# Mutations at the interface of a minibinder with a hydrogenase maturation protease

Target, a hydrogenase maturation protease from Desulfovibrionaceae: METTGRRYAVVGFGNLFRGDHGVGLCALEALEQAGFGPDVSLEYITGDYRNLMTCLYGADAAVIVQADVVSGRPGEVHSLDLGRFRTLAALDHRLPSRRVALAEMLGIIETAYRLPRELRIVLVDPDPAFDGCGAGLSRAVRRGLRRAVELTASVLERNGAVRQKGCLADRVYRIPWLDMTL

Starting minibinder, 63 residues: MSKESKKLNRQIGKVFRQILKLKNEKAREVAKKMMKKLNFYDFDNKEKKAFLEMLKEILKKAQ

Predicted complex (target, then binder):
Amino acid sequence: METTGRRYAVVGFGNLFRGDHGVGLCALEALEQAGFGPDVSLEYITGDYRNLMTCLYGADAAVIVQADVVSGRPGEVHSLDLGRFRTLAALDHRLPSRRVALAEMLGIIETAYRLPRELRIVLVDPDPAFDGCGAGLSRAVRRGLRRAVELTASVLERNGAVRQKGCLADRVYRIPWLDMTL
Amino acid sequence: MSKESKKLNRQIGKVFRQILKLKNEKAREVAKKMMKKLNFYDFDNKEKKAFLEMLKEILKKAQ
């Protein structure tokens, strides 16, 4: 096993108290149980993308996880590279748009430093009928969370992050915010 | 910051300190993470109320 001296960032964006829009933050909770080492930082962002510049600085690979309507099928998970994400964002002309806000912030960051060579945006379709005032994910998005976490872990491993065997793949992870198992 | 927001911040602190006194390590760890990671200070009042209610639920279930 060789370490490359690389650093990795996973950014969970959302609002835990806005239903399915907390899924990115919940993904970070699951990833804490995935067995990655200190070279993987888990970055919680709530509200807006102002702190994204700090979160991505110095990362060789990064994953951003959040809710966004891509297909309209609740719980579907979409992994986009930066180019495909920018294409998706360019087609969104409505304001306000979280997709557009993210794309704009990534553009600003590029004026200051080079974005990670591998940057993935993992999007989970929220359930529009799910009225989540407070913590909780719809059933469909809860299943999508598992897939989003697995995809994120895969991106990290393909880019050289080392994971302790038997953590995420072999375990039912618990998300205290969702399950309140104390 | 509004008077309601300041009151909510004080209530959040009070419940958090009560949770820290529990023997339940998981409850303490969850509450500490909420305080450190979710930046409740910048929440609007509706979100602060939801944050407070989650802390109260932790306290209730962990006793």

The site combined a target loop bearing N15, L16, F17 and R18 with a largely hydrophobic C-terminal stretch that included P176, W177, M180 and L182. The target's E29, E32 and Y44 offered further contacts. The binder engaged this surface through helices 2 and 3 and adjoining loops.

All structures and binding outcomes were computed, not measured. Each round mutated the best design so far, called the incumbent.

## Round 1

F51K+I58W amounted to a large downgrade in predicted binding and was discarded. Binder F51 had rested against target F17, and I58 against target M180 and L182, but the variant could not be placed reliably. A charge beside the phenyl ring or crowding from tryptophan could have been responsible.

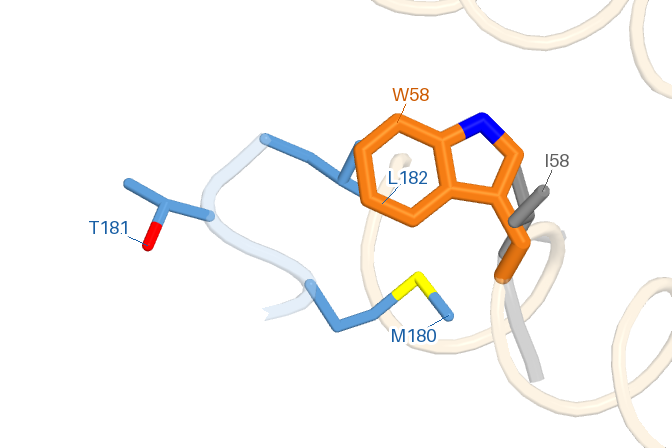
I58W overlaid on the earlier pose near target M180, T181 and L182, with the old side chain gray, the new one orange and target residues blue. Each close-up shows one of several predicted models, with close polar atoms joined by dashes; a bond that most other predictions lack is treated as absent in the text.

## Round 2

For A27V+K37S+E47Q+M54F, the predicted outcome relative to the incumbent was a heavy loss. No dependable binding mode emerged. Binder E47 had formed a salt bridge with target R18, which neutral glutamine cannot reproduce, and M54 had nestled among target L16, F17 and W177, where a rigid ring might fit differently.

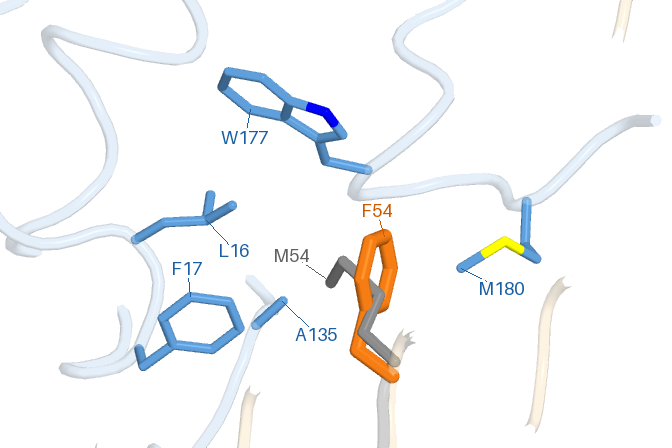
M54F superimposed on the earlier pose, among target L16, F17, W177 and M180.

## Round 3

Against the incumbent, V30I+K32R+L38Q+M54Y was predicted to bind more strongly, and all four mutations were carried forward. In the binder's loop, L38 had contacted target F17 and W177. Q38 instead lay against target L16 and L25 and hydrogen-bonded to T46 and the L16 backbone. On binder helix 3, Y54 retained contact with target F17, reached A135 and M180, and hydrogen-bonded to the W177 backbone.

Binder I30 met target W177 where valine had met P176, while binder R32 made no lasting contact. Satisfying backbone polar groups within a hydrophobic surface plausibly helped, although no mutation was tested alone.

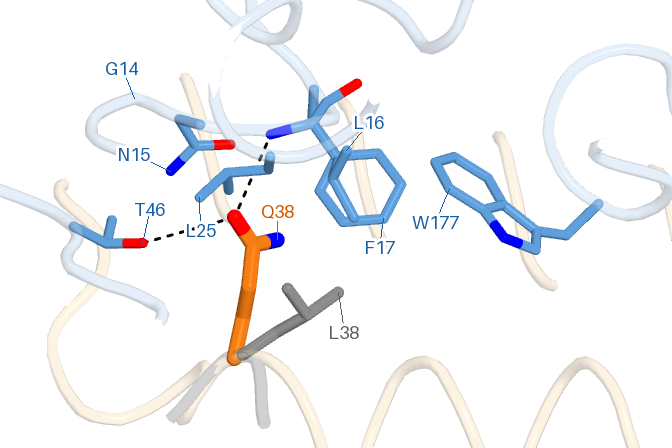
L38Q with target L16, F17, L25, T46 and W177.

## Round 4

The binder was altered by D44Q+E47L+F51V+A62W, and its predicted grip loosened greatly. The variant had no trustworthy placement. Binder D44 and E47 had both paired with target R18, so removing their charges was a likely cause, though the residue facing target F17 also shrank.

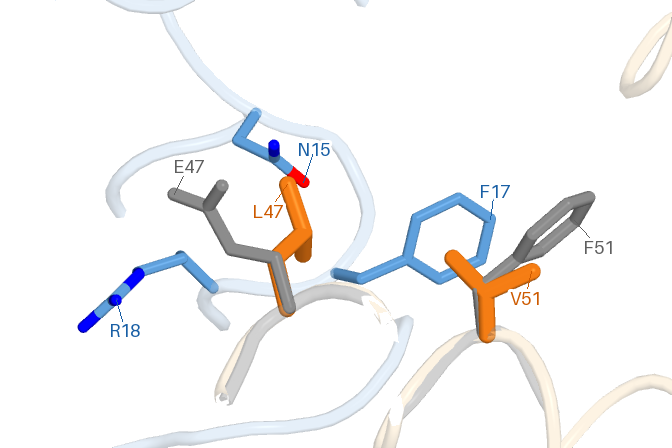
E47L+F51V overlaid on the earlier pose beside target N15, F17 and R18.

## Round 5

I30M+E57Y registered as a downgrade to modelled binding. Binder residue 30 shifted from target W177 to P176, while Y57 touched target M180 as glutamate had. Elsewhere, binder Y54 lost its hydrogen bond to the target backbone and I58 left target M180. These losses may have outweighed a new salt bridge from binder K26 to target D179.

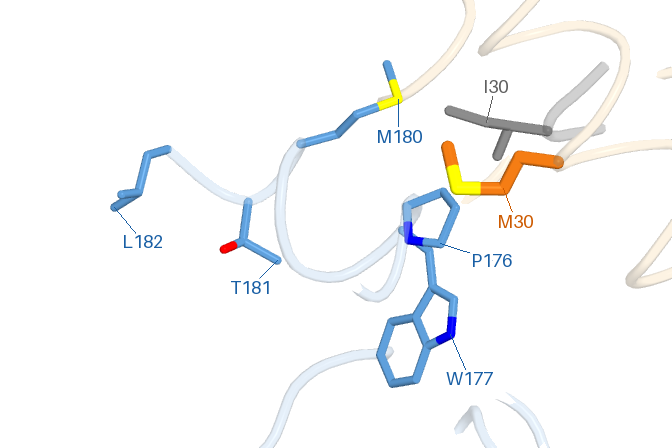
I30M near target P176, W177 and M180.

## Round 6

With the incumbent as the reference, the computed outcome for Q38V+F51W was a large loss. The complex could not be modelled with confidence. Valine cannot supply the side-chain hydrogen bonds of binder Q38, and tryptophan may have been too bulky beside target F17.

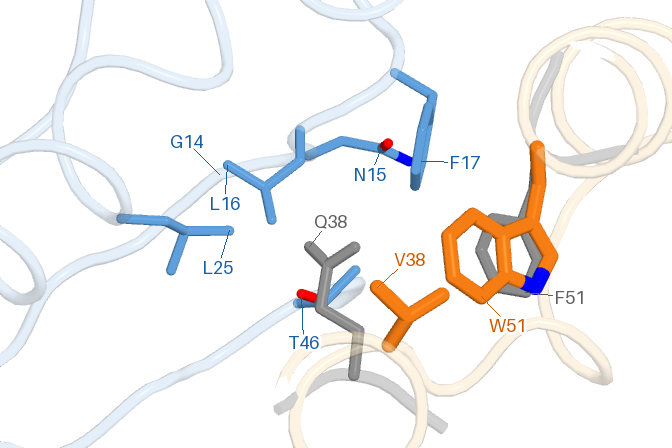
Q38V+F51W with target L16, F17, L25 and T46.

## Round 7

Compared with the incumbent, Q38W+F51L was predicted to be much weaker. Binder W38 lay against target L16, L25 and Y44 but lacked glutamine's hydrogen bonds, and binder M34 parted from target L16. Binder L51 still met target F17. A larger hydrophobic surface at position 38 seemed a poor substitute for the polar contacts.

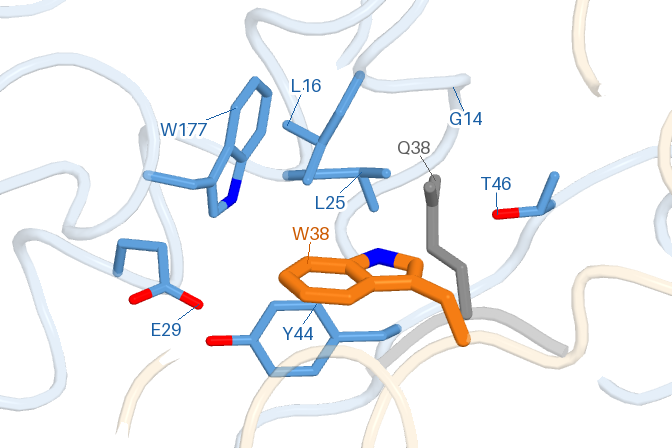
Q38W amid target L16, L25, Y44 and T46.

## Round 8

Altering the binder by Q38Y+Y54W loosened its expected hold on the target. Binder Y38 hydrogen-bonded to target E29 in place of T46 and the L16 backbone. Binder W54 contacted target F17 and W177 but gave up A135, M180 and the backbone hydrogen bond. This suggested that the choice of hydrogen-bond partner mattered, with the target backbone preferred.

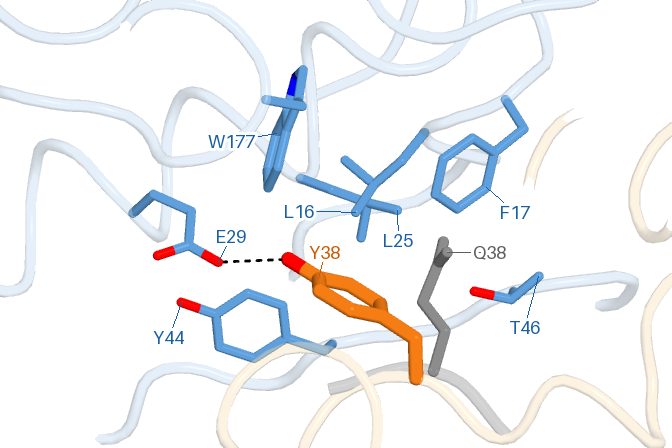
Q38Y beside target L16, L25, E29, Y44 and T46.

## Round 9

L20K+F51A represented an upgrade to predicted binding and became the incumbent. Binder position 20, on helix 1, had no persistent target contact before or after. Binder A51 still touched target F17, while binder M35 gained contact with F17 and I30 with target M180. The smaller side chain may have let the helices settle more closely, although a contribution from L20K could not be excluded.

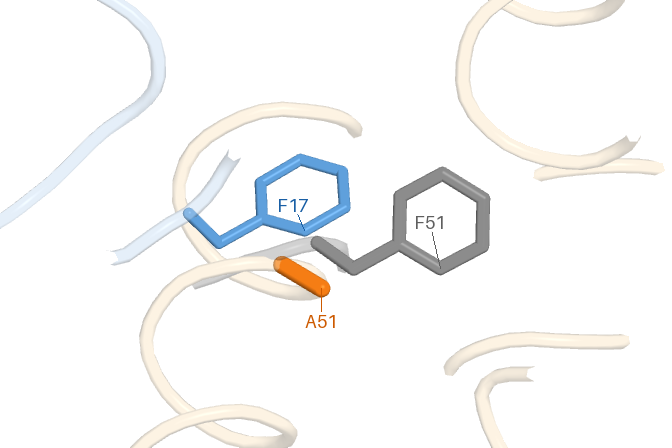
F51A opposite target F17.

## Round 10

The predicted result of K26H+F43K+D44Y+A51Q, set against the new incumbent, was a severe loss. No reliable complex was obtained. The mutations replaced the binder's aromatic contact with target N15 and F17 by a lysine, removed an acidic partner of target R18, and put a larger polar residue beside F17. Any of these could have disrupted recognition of that loop.

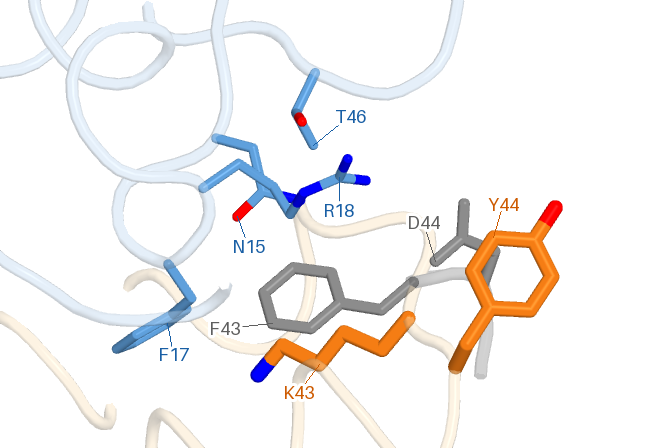
F43K+D44Y near target N15, F17, R18 and T46.

## Round 11

A27K+F43Y+Y54F+K61I, versus the incumbent, gave far weaker computed binding. Its position on the target was uncertain. Phenylalanine lacks the hydroxyl through which binder Y54 could bond to the target W177 backbone. That was a plausible cause, but binder F43, against target N15 and F17, changed too, as did two peripheral residues.

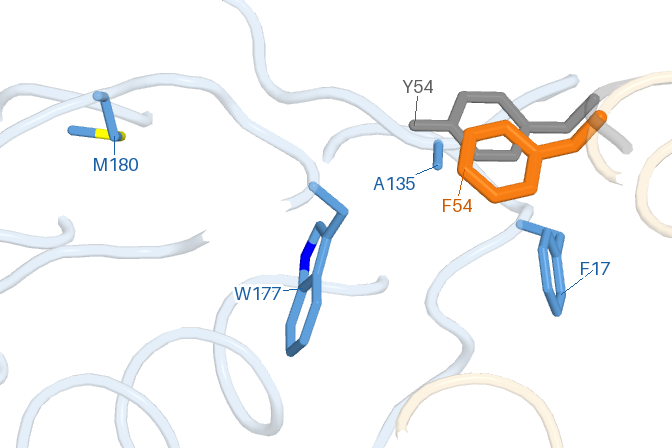
Y54F among target F17, A135, W177 and M180.

## Round 12

The binder received N24S+K33A+M34F+Q38E, and its modelled grip slackened sharply. No convincing arrangement was found. Glutamate at binder position 38 would bring a charge beside target L16 and L25 while removing the amide's hydrogen-bond donor. K33A also eliminated the partner of target E29, and M34F put a rigid ring where methionine had fitted among target L16, F17 and W177.

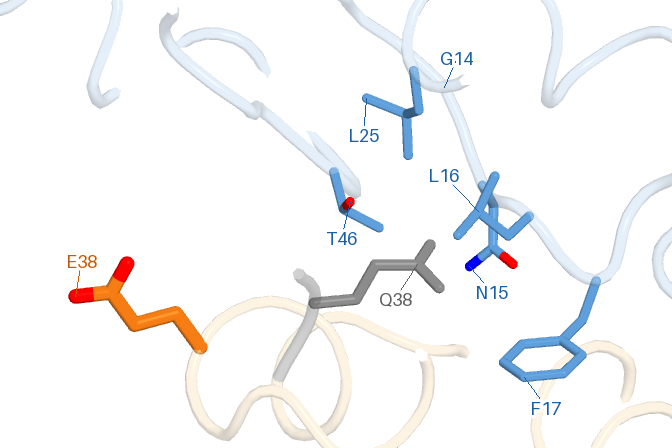
Q38E superimposed on the earlier pose, with target N15, L16, L25 and T46.

## Round 13

A27Y+I30F+K37A+K61I counted as a downgrade in expected binding. Binder Y27 and F30 reached target L182, and I61 met target M180. However, K37A removed a salt bridge to target E32, and binder M35, Q38 and E47 lost packing against target F17, L25 and N15, respectively. Added hydrophobic contact near the target's C-terminus apparently did not compensate.

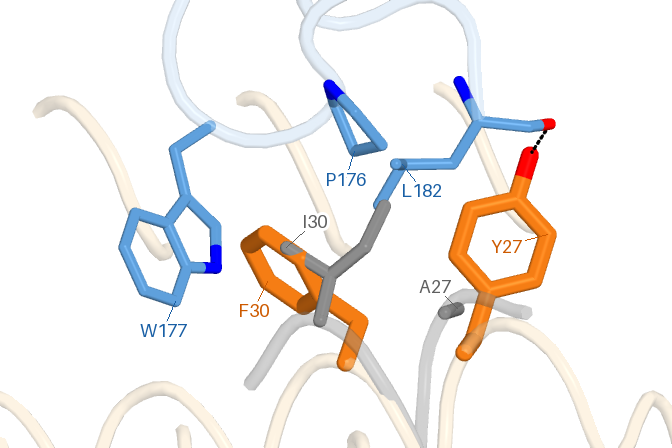
I30F+A27Y near target P176, W177 and L182, with the old binder overlaid on the new pose.

## Round 14

For D42E+E57K, the predicted outcome relative to the incumbent was a gain, and both mutations were kept. Neither binder position, 42 in the loop or 57 on helix 3, held a steady contact with the target before or after. The contacts did not explain the improvement.

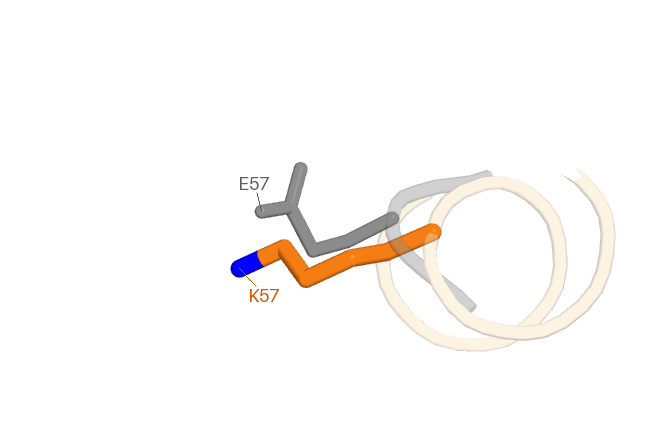
E57K, with no target residue close enough to be drawn.

## Round 15

Next to the updated incumbent, K26D+A27I was predicted to bind more weakly. Binder K26 had hydrogen-bonded to target T181 and leaned on L182, whereas D26 was disengaged and I27 only grazed target M180. Binder Y54 also lost its bond to the target W177 backbone. Aspartate may have been too short, or been repelled by target D179.

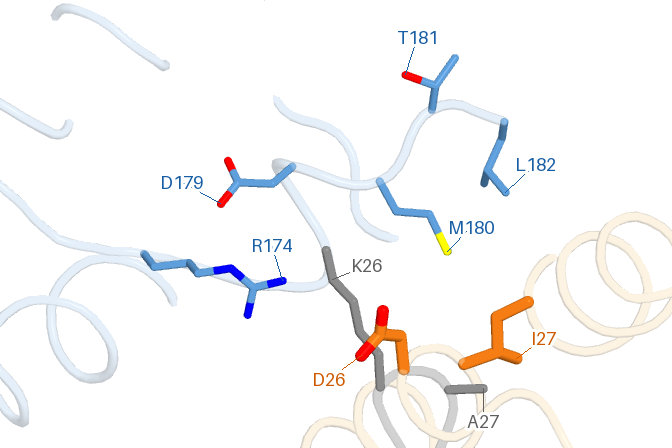
K26D+A27I beside target D179, M180, T181 and L182.

## Round 16

The binder was changed by F43W+A62F, which greatly loosened its predicted hold. Binder W43 preserved contact with target N15 and F17 and added a hydrogen bond to T46, while binder F62 reached target M180. Binder K26 lost its contacts with target L182 and the T181 backbone. Added bulk may have disturbed that edge, but the contacts did not account for so large a decline.

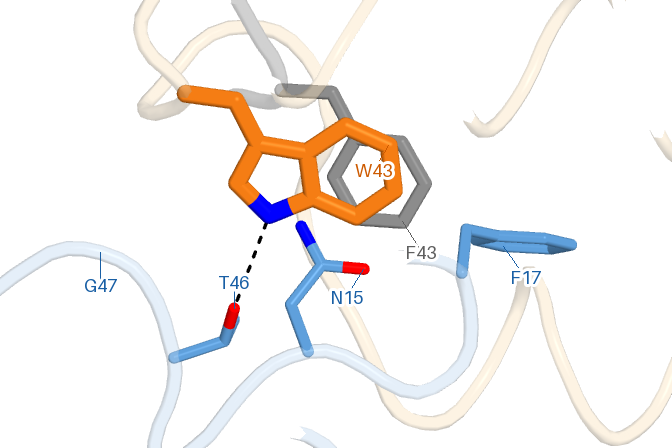
F43W with target N15, F17, T46 and G47.

## Round 17

Q38T+E47S proved a major downgrade to computed binding and was not kept. Binder T38 touched target L16 and W177 and bonded through its own backbone to target T46, but the hydrogen bond to the L16 backbone was gone. Binder S47 hydrogen-bonded to target N15 and R18 without the salt bridge. Polarity alone seemed insufficient to replace glutamine's reach and glutamate's charge.

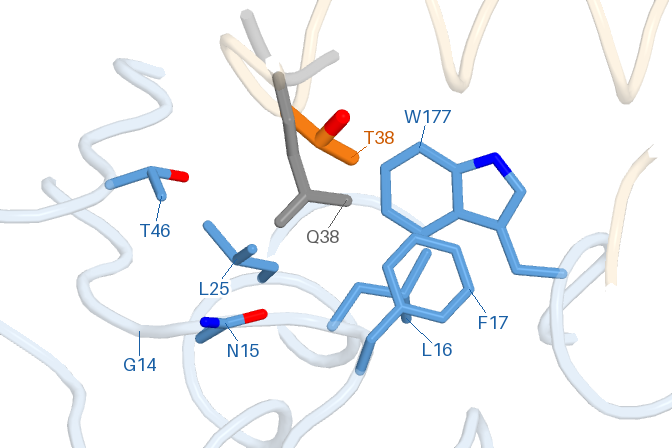
Q38T near target L16, L25, T46 and W177.

## The best design and what the target favored

Best design overall: MSKESKKLNRQIGKVFRQIKKLKNEKAREIARKMMKKQNFYEFDNKEKKAALEYLKKILKKAQ

This design carried L20K+V30I+K32R+L38Q+D42E+F51A+M54Y+E57K, accumulated in rounds 3, 9 and 14. It was predicted to bind far better than the starting design, and its interface was modelled with confidence.

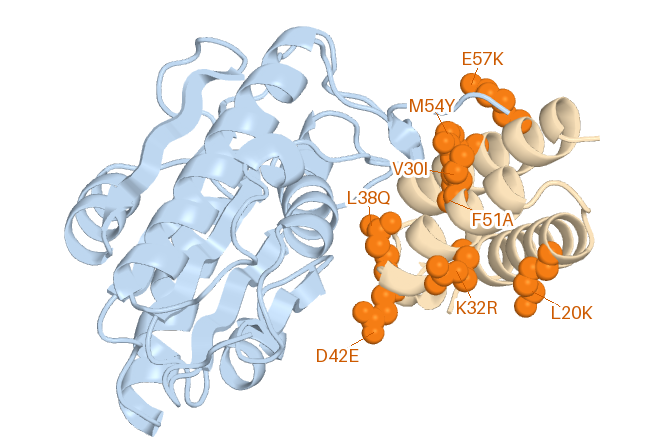
The whole final complex, with the target pale blue, the binder pale orange and side chains that differ from the start as orange spheres.

Because mutations always came in groups, preferences at single positions remained inferences. The predictions favored a hydrophobic binder face, formed by I30, M34, M35 and F43, against target L16, F17, W177 and M180, with a small alanine at binder position 51. Within that face they favored side chains able to hydrogen-bond to the target backbone: glutamine at 38 for target L16 and tyrosine at 54 for target W177. Around it they favored acidic residues at binder 44 and 47 for target R18, lysines at 33 and 37 for target E29 and E32, and a lysine at 26 reaching target T181.

The predictions disfavored combinations that replaced binder Q38 or Y54, removed those salt bridges, or enlarged A51. Sets that added aromatic bulk at binder positions 27, 57, 58 or 62 also fared worse, even when they created new contacts.